# Shaping a minibinder against an acyl carrier protein

The target is an acyl carrier protein from Enterobacterales, or possibly one domain of it. The site combines an acidic patch with a long loop rich in aromatic and aliphatic residues.

Target sequence: MVTDDIAKQVIDLVTRRSGVYMFRRKKYDTYTEESNIHFDVKLDQDDVEELMEEYFSKFQVKREGFKIETYYPEVTFSWNPFEKQIVDIPDFTIGMLIESAKAGKWLYD

The starting 87-residue minibinder: MKYLEKKKRYLELERQAIEAIKKNDAISLKEILKELDDLEFMELAKKVYEIVEGNEELQKVLQRQYQLAFIMYNKEIKKELKEKENN

A model of the two together, with the target as the first chain:
Amino acid sequence: MVTDDIAKQVIDLVTRRSGVYMFRRKKYDTYTEESNIHFDVKLDQDDVEELMEEYFSKFQVKREGFKIETYYPEVTFSWNPFEKQIVDIPDFTIGMLIESAKAGKWLYD
Amino acid sequence: MKYLEKKKRYLELERQAIEAIKKNDAISLKEILKELDDLEFMELAKKVYEIVEGNEELQKVLQRQYQLAFIMYNKEIKKELKEKENN
Repeated sequence: MVTDDIAKQVIDLVTRRSGVYMFRRKKYDTYTEESNIHFDVKLDQDDVEELMEEYFSKFQVKREGFKIETYYPEVTFSWNPFEKQIVDIPDFTIGMLIESAKAGKWLYD
Repeated sequence: MKYLEKKKRYLELERQAIEAIKKNDAISLKEILKELDDLEFMELAKKVYEIVEGNEELQKVLQRQYQLAFIMYNKEIKKELKEKENN
């Protein structure tokens, strides 16, 4: 199976998981390996936990050091949340999922 | 979108969010909250925070949307700082 099929299958998985929110299905055509799961797909932590569980299983990707907290750090609810700290949150892109699927293991961290 | 049309849309989303809360409909609430910009979300959250107190599922929906807004805000600030350095 060619690696281009892996990219398409990962994008299809992310798109299907984004479709849980029916109002957002129109964005299906725009996702690429450069799509950011935070900004472009806008998945919350619970959505991503479900996505990654299926992803690791479907593509037989070893988790290695993957932690959801790296990309979804714990924050305390506050009425002025933007006053606080700037935290270094790594990029989280579909391309990262694609490259890890090609490698058979999570490559980041 | 004109200011008045944006405000009218927000008021309708607010009404729908409160209705979803009364029906204990976490799925609908989650979808409604994602239509809001960050300021609109904070305004609505202040209004409904006490109403959802004691409802673990609905509180989690608010907390998750807050977390995502924080992530997006944090990355936007970092982007602006980088652009300053390049100028």

Binder helix 4 supplies most of the interface, running from the target's acidic D44–D47 segment along its Y72–D91 loop, with helices 2 and 3 assisting. All structures and binding effects here are computed, and none has been tested experimentally. Residues belong to the binder unless labeled as the target's.

## A45D, K60Q, F70Y, K75G

The first mutant is predicted to bind less well than the start. Y70 gains a hydrogen bond to the target's Q85 backbone, but Q60 and G75 give up salt bridges to target D46 and D91. Glycine also drops the lysine's bonds to the loop backbone, so the losses plausibly outweigh the gain.

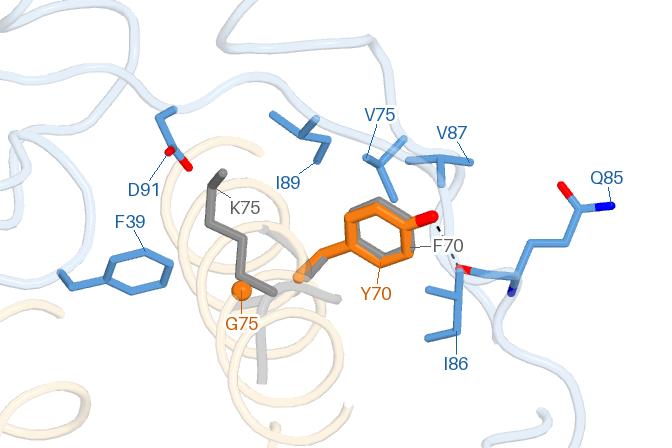
F70Y and K75G near target F39, Q85 and D91, with old side chains gray, new ones orange and target residues blue. The close-ups each come from a single predicted structure, whose polar contacts are dashed; the description keeps to bonds found in a majority of the models.

## K46I, Y49W, Q67F, K78Y

With these mutations, binding is likely to be poorer. F67 touches more of the target but cannot reproduce glutamine's hydrogen bonds to target Q45 and the Y72 and P73 backbone. Y78 reduces the salt bridge with target D88 to a hydrogen bond.

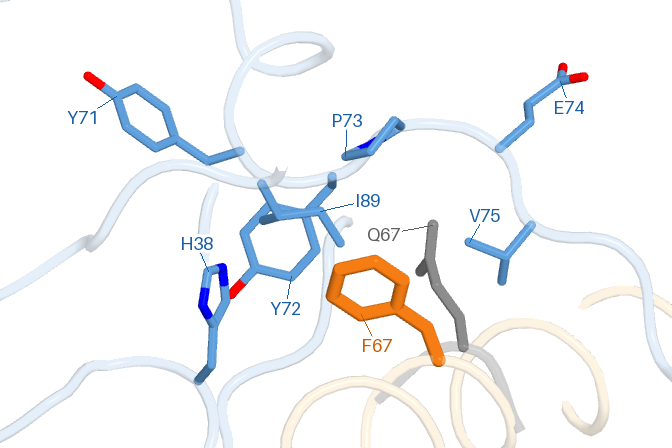
Q67F among target H38, Y72, P73 and V75.

## Y49R, R64V

This pair greatly loosens predicted binding. It removes the ring resting on target F77 and W79 and the arginine paired with target D46. The mutant cannot be placed reliably, so its new contacts are unknown.

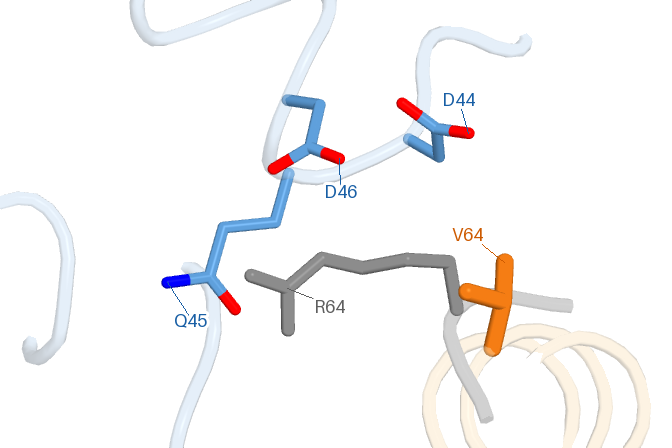
R64V with target D44, Q45 and D46.

## E31I, K34R, L68K, I71F

The expected result is impaired binding. F71 extends to target F39, but K68 gives up leucine's packing against target H38 and K42, and neither I31 nor R34 keeps a steady partner.

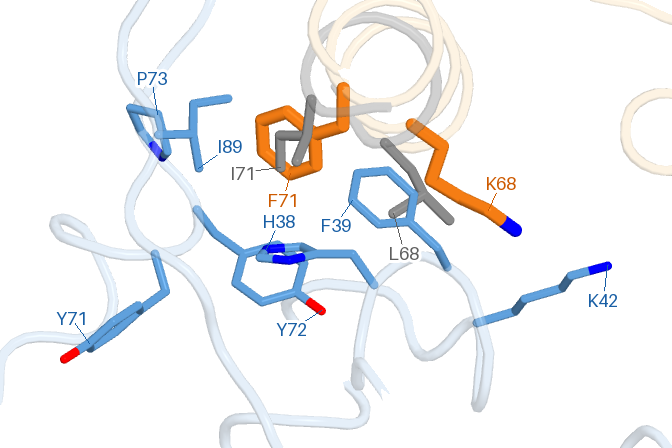
I71F and L68K near target H38, F39 and K42.

## M42D, K60E, Y66N, K75L

If these are made, modeled binding is poorer. E60 puts negative charge beside target D46, and L75 cannot pair with target D91. D42 and N66 shed most of the loop packing that their larger predecessors supply.

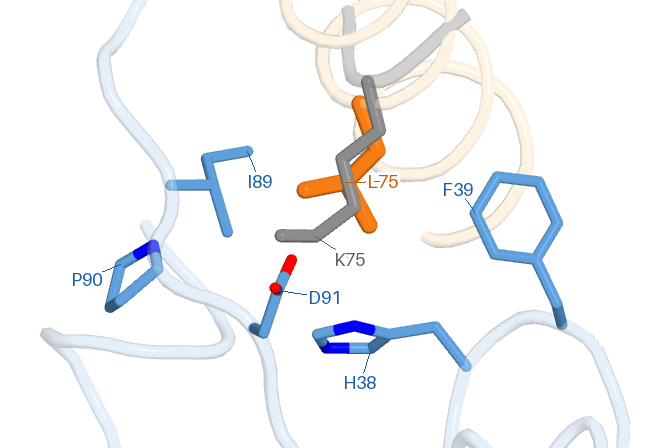
K75L with target F39, I89 and D91.

## Y66Q, K78W

Built into the starting design, these mutations weaken predicted binding. Q66 still touches target F77 but loses tyrosine's hydrogen bonds to the loop backbone. W78 spreads over target I86–D88 at the price of the salt bridge there.

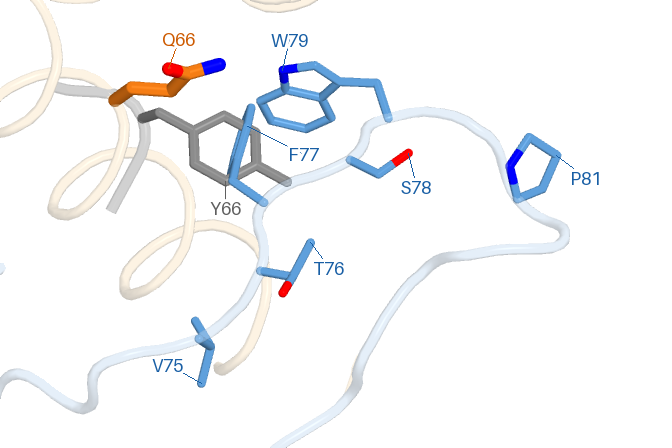
Y66Q beside target V75, T76, F77 and S78.

## E43I, K60R, Y66H, N74Q

A large computed impairment follows. E43 has no steady target contact to lose, whereas K60 pairs with target D46, and Y66 and N74 lie against the loop. Without a trustworthy model of this complex, the contacts cannot identify the cause.

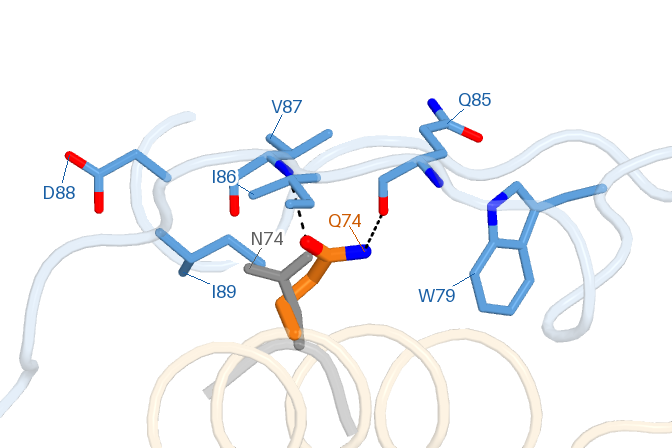
N74Q near target I86, V87 and I89.

## L39I, K60R, F70Y, N74Q

With this set, binding is expected to be better, and the mutant becomes the working design. R60 keeps the bridge to target D46, while Q74, a methylene longer than asparagine, hydrogen-bonds to the backbone of target V87. That extra reach may help, though it is not isolated. Y70 touches target V75 but no longer V87, and I39 makes no steady contact.

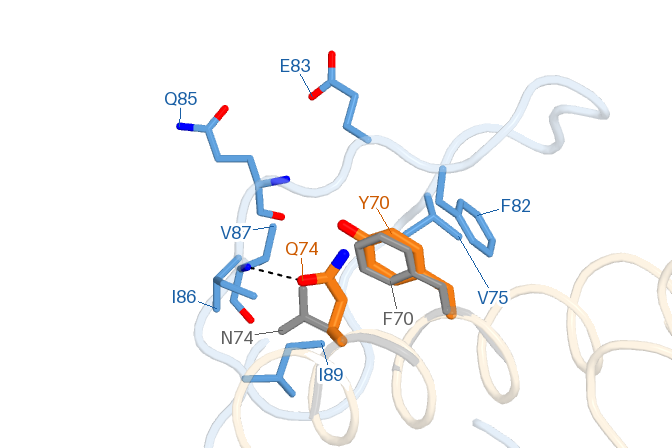
N74Q and F70Y with target V75, I86, V87 and I89.

## I32T, Y49A, M72I, I77L

Engineered into the working design, these mutations tighten predicted binding, and all are kept. I72 adds target H38 to the existing contact with target F39, and L77 reaches target K84 as well as I86. Broader aliphatic packing may outweigh A49's loss of contact with target F77. T32 stays off the interface.

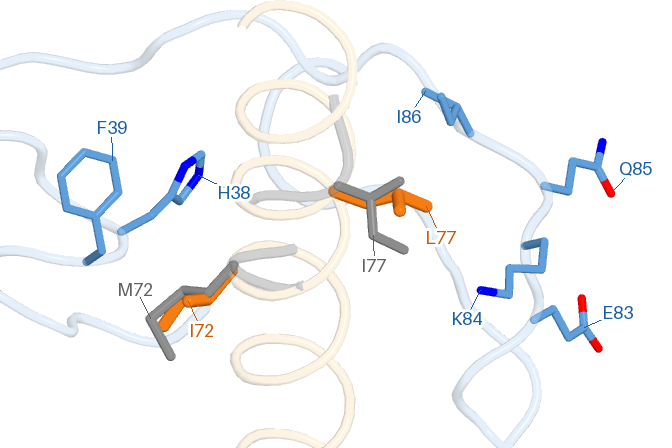
M72I and I77L with target H38, F39, K84 and I86.

## E31D, R64L, L68A, Y73F

Here modeled binding is impaired. D31 gains a salt bridge to target R24, but L64, although still packed in place, loses arginine's polar bonds to target Q45 and D46. A68 appears too short to reach target H38 and K42.

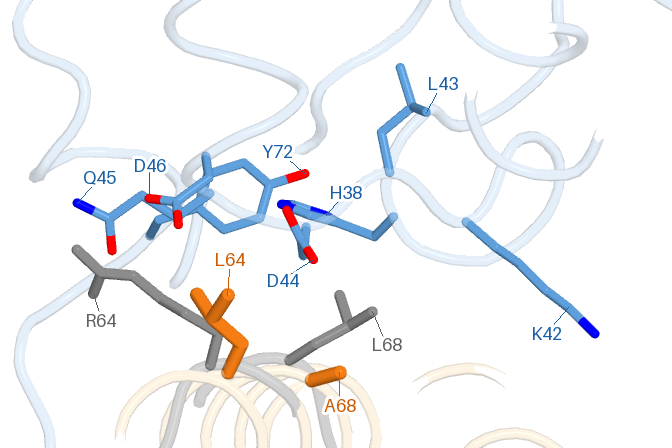
R64L and L68A near target H38, K42, Q45 and D46.

## K34W, Q67W, I72V, K75S

This mutant is predicted to bind far more poorly. It replaces the lysines paired with target D47 and D91 and puts a bulky indole where Q67 hydrogen-bonds. No dependable binding arrangement emerges, so these are only suspects.

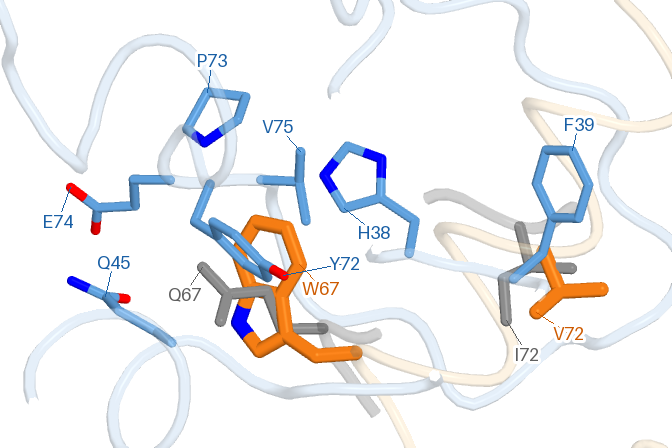
Q67W and I72V with target H38, F39, Q45 and Y72.

## E31R, M42Q, Y66H, Q74F

Together these loosen computed binding. F74 cannot make the hydrogen bonds that Q74 now forms with the backbone of target Q85 and V87. Q42 loses most of methionine's packing against target F77, W79 and P81, while H66 shifts onto target W79.

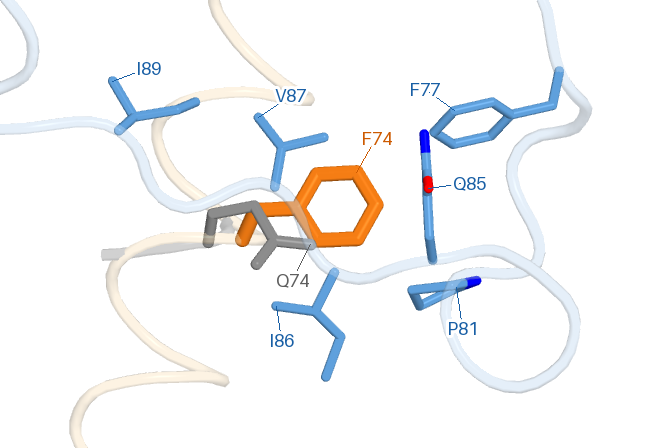
Q74F beside target Q85, I86, V87 and I89.

## K30H, E35Y

The predicted consequence is weaker binding. H30 still hydrogen-bonds to target D44 and D47, and Y35 lies against target R24, but neither retains a salt bridge. Charge pairing seems to matter beyond simple contact.

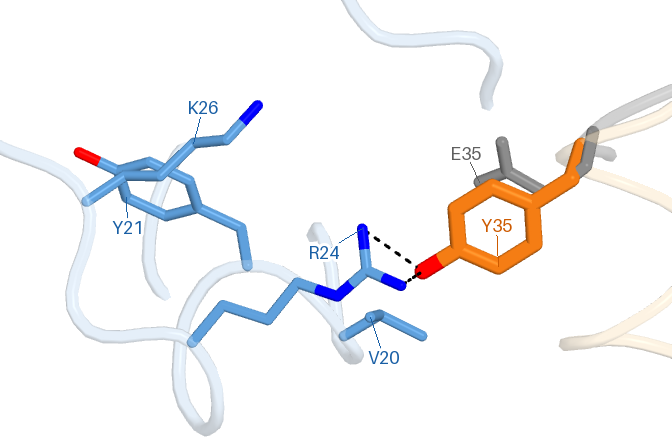
E35Y near target Y21 and R24.

## E31Q, I39T, R64Y, Y70F

If these are introduced, binding is likely to be poorer. F70 regains contact with target V87. Y64 covers target D44–D46 but, like leucine earlier, misses arginine's salt bridge and hydrogen bond, suggesting that packing alone is insufficient there.

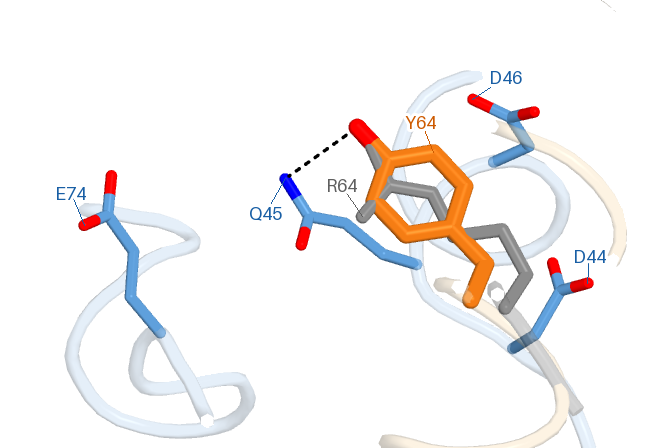
R64Y with target D44, Q45 and D46.

## D38P, Y66H

This pair tightens modeled binding and joins the working design. H66 trades tyrosine's bond to the target's S78 backbone for packing and a hydrogen bond with target W79, which Y70 now also touches. P38 loses contact with target F82, so any benefit from it is probably indirect. Y66H also appears in two earlier losing mutants, so its value may depend on its company.

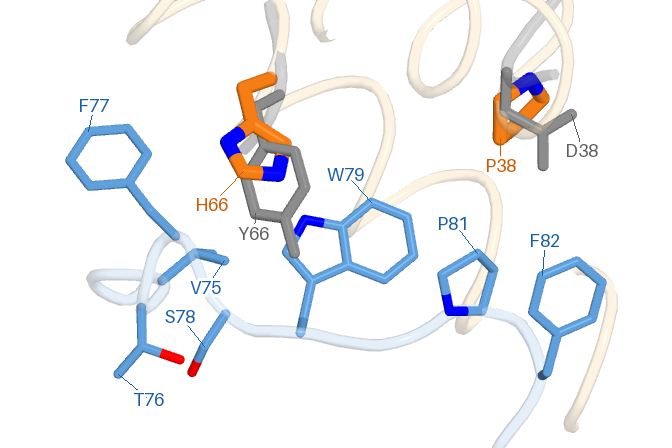
Y66H and D38P near target F77, W79 and F82.

## I39T, R60W, R64D, E80D

What follows is a predicted loss of affinity. Neither W60 nor D64 can bridge to target D46, and D64 brings a carboxylate close to target D44 and D46, where repulsion is likely. T39 also loses the contact I39 now makes with target P81.

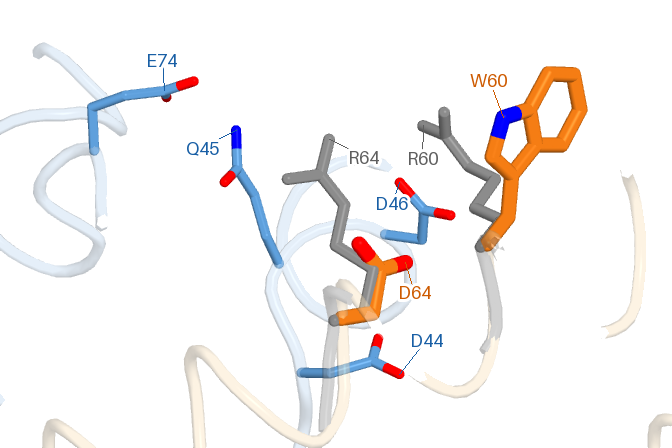
R64D and R60W with target D44, Q45 and D46.

## I27A, R60A, K75V, L81E

With these changes, binding is expected to be poorer. A60 abandons target D46, and E81 leaves target I86. V75 touches target F39 but lacks the amine that bonds to target D91 and the neighboring backbone.

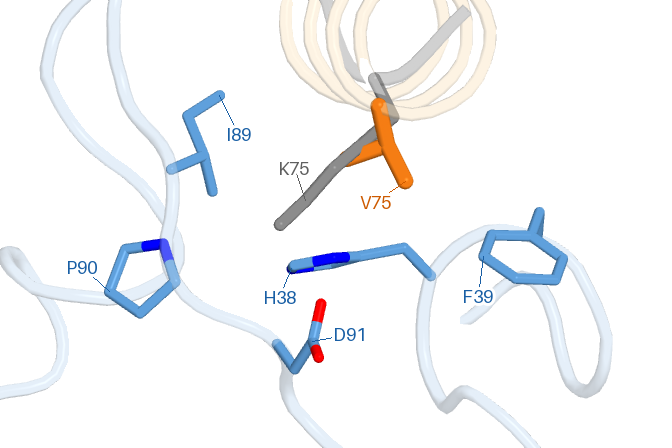
K75V near target F39, I89, P90 and D91.

## D25P, Q67D

These mutations sharply loosen predicted binding. Position 25 has no steady target contact before or after. D67 loses glutamine's hydrogen bonds to target Q45, Y72 and P73, plausibly because it is shorter and cannot donate to backbone carbonyls. An effect of proline on the fold remains possible.

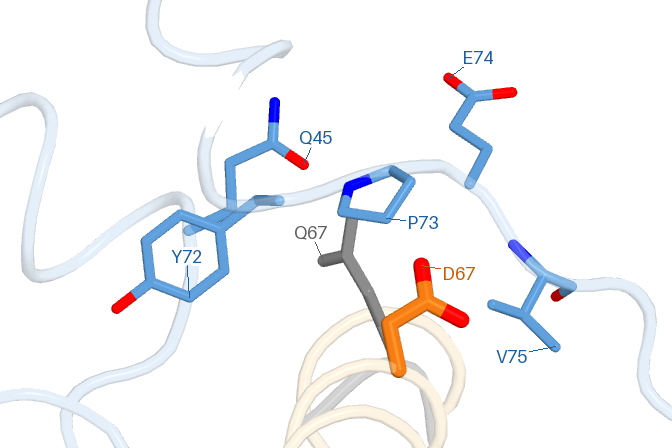
Q67D with target Q45, Y72, P73 and V75.

## The final design and what the target wants

The best design carries I32T, D38P, L39I, Y49A, K60R, Y66H, F70Y, M72I, N74Q and I77L, and is predicted to bind far better than the start, with a confidently modeled interface.

Its sequence: MKYLEKKKRYLELERQAIEAIKKNDAISLKETLKELDPIEFMELAKKVAEIVEGNEELQRVLQRQHQLAYIIYQKELKKELKEKENN

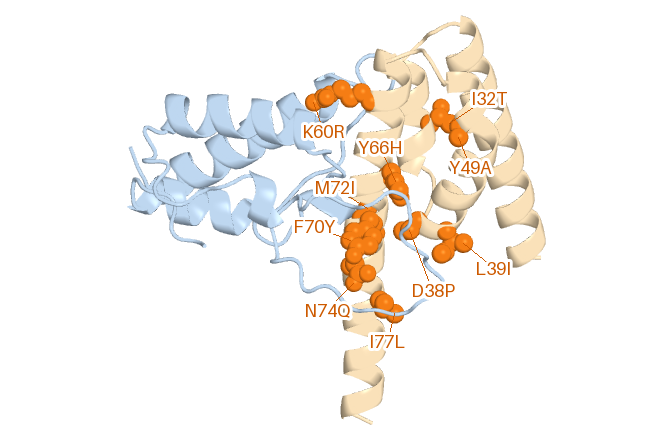
The final complex, with the target pale blue, the binder pale orange and side chains that differ from the start as orange spheres.

Because every mutant combines changes, preferences at single positions are inferences. The predictions favor positive residues facing the target's acids: K30 at target D44 and D47, R60 and R64 at target D46, K75 at target D91, and K78 at target D88. E35 supplies the opposite charge near target R24 and R25.

Along the target's loop, they favor hydrogen-bond donors with enough reach: glutamines at 67 and 74 for the backbone and, in the final setting, histidine at 66 for target W79. Nonpolar packing completes the interface, with L68, I71 and I72 around target H38, M42 on target W79 and P81, and L77 and L81 on target I86.

The changes to avoid, by these predictions, are acids at 60, 64 or 67, small or charged replacements for L68, polar ones for M42, and greasy bulk bought at the cost of a salt bridge or a glutamine's hydrogen bonds.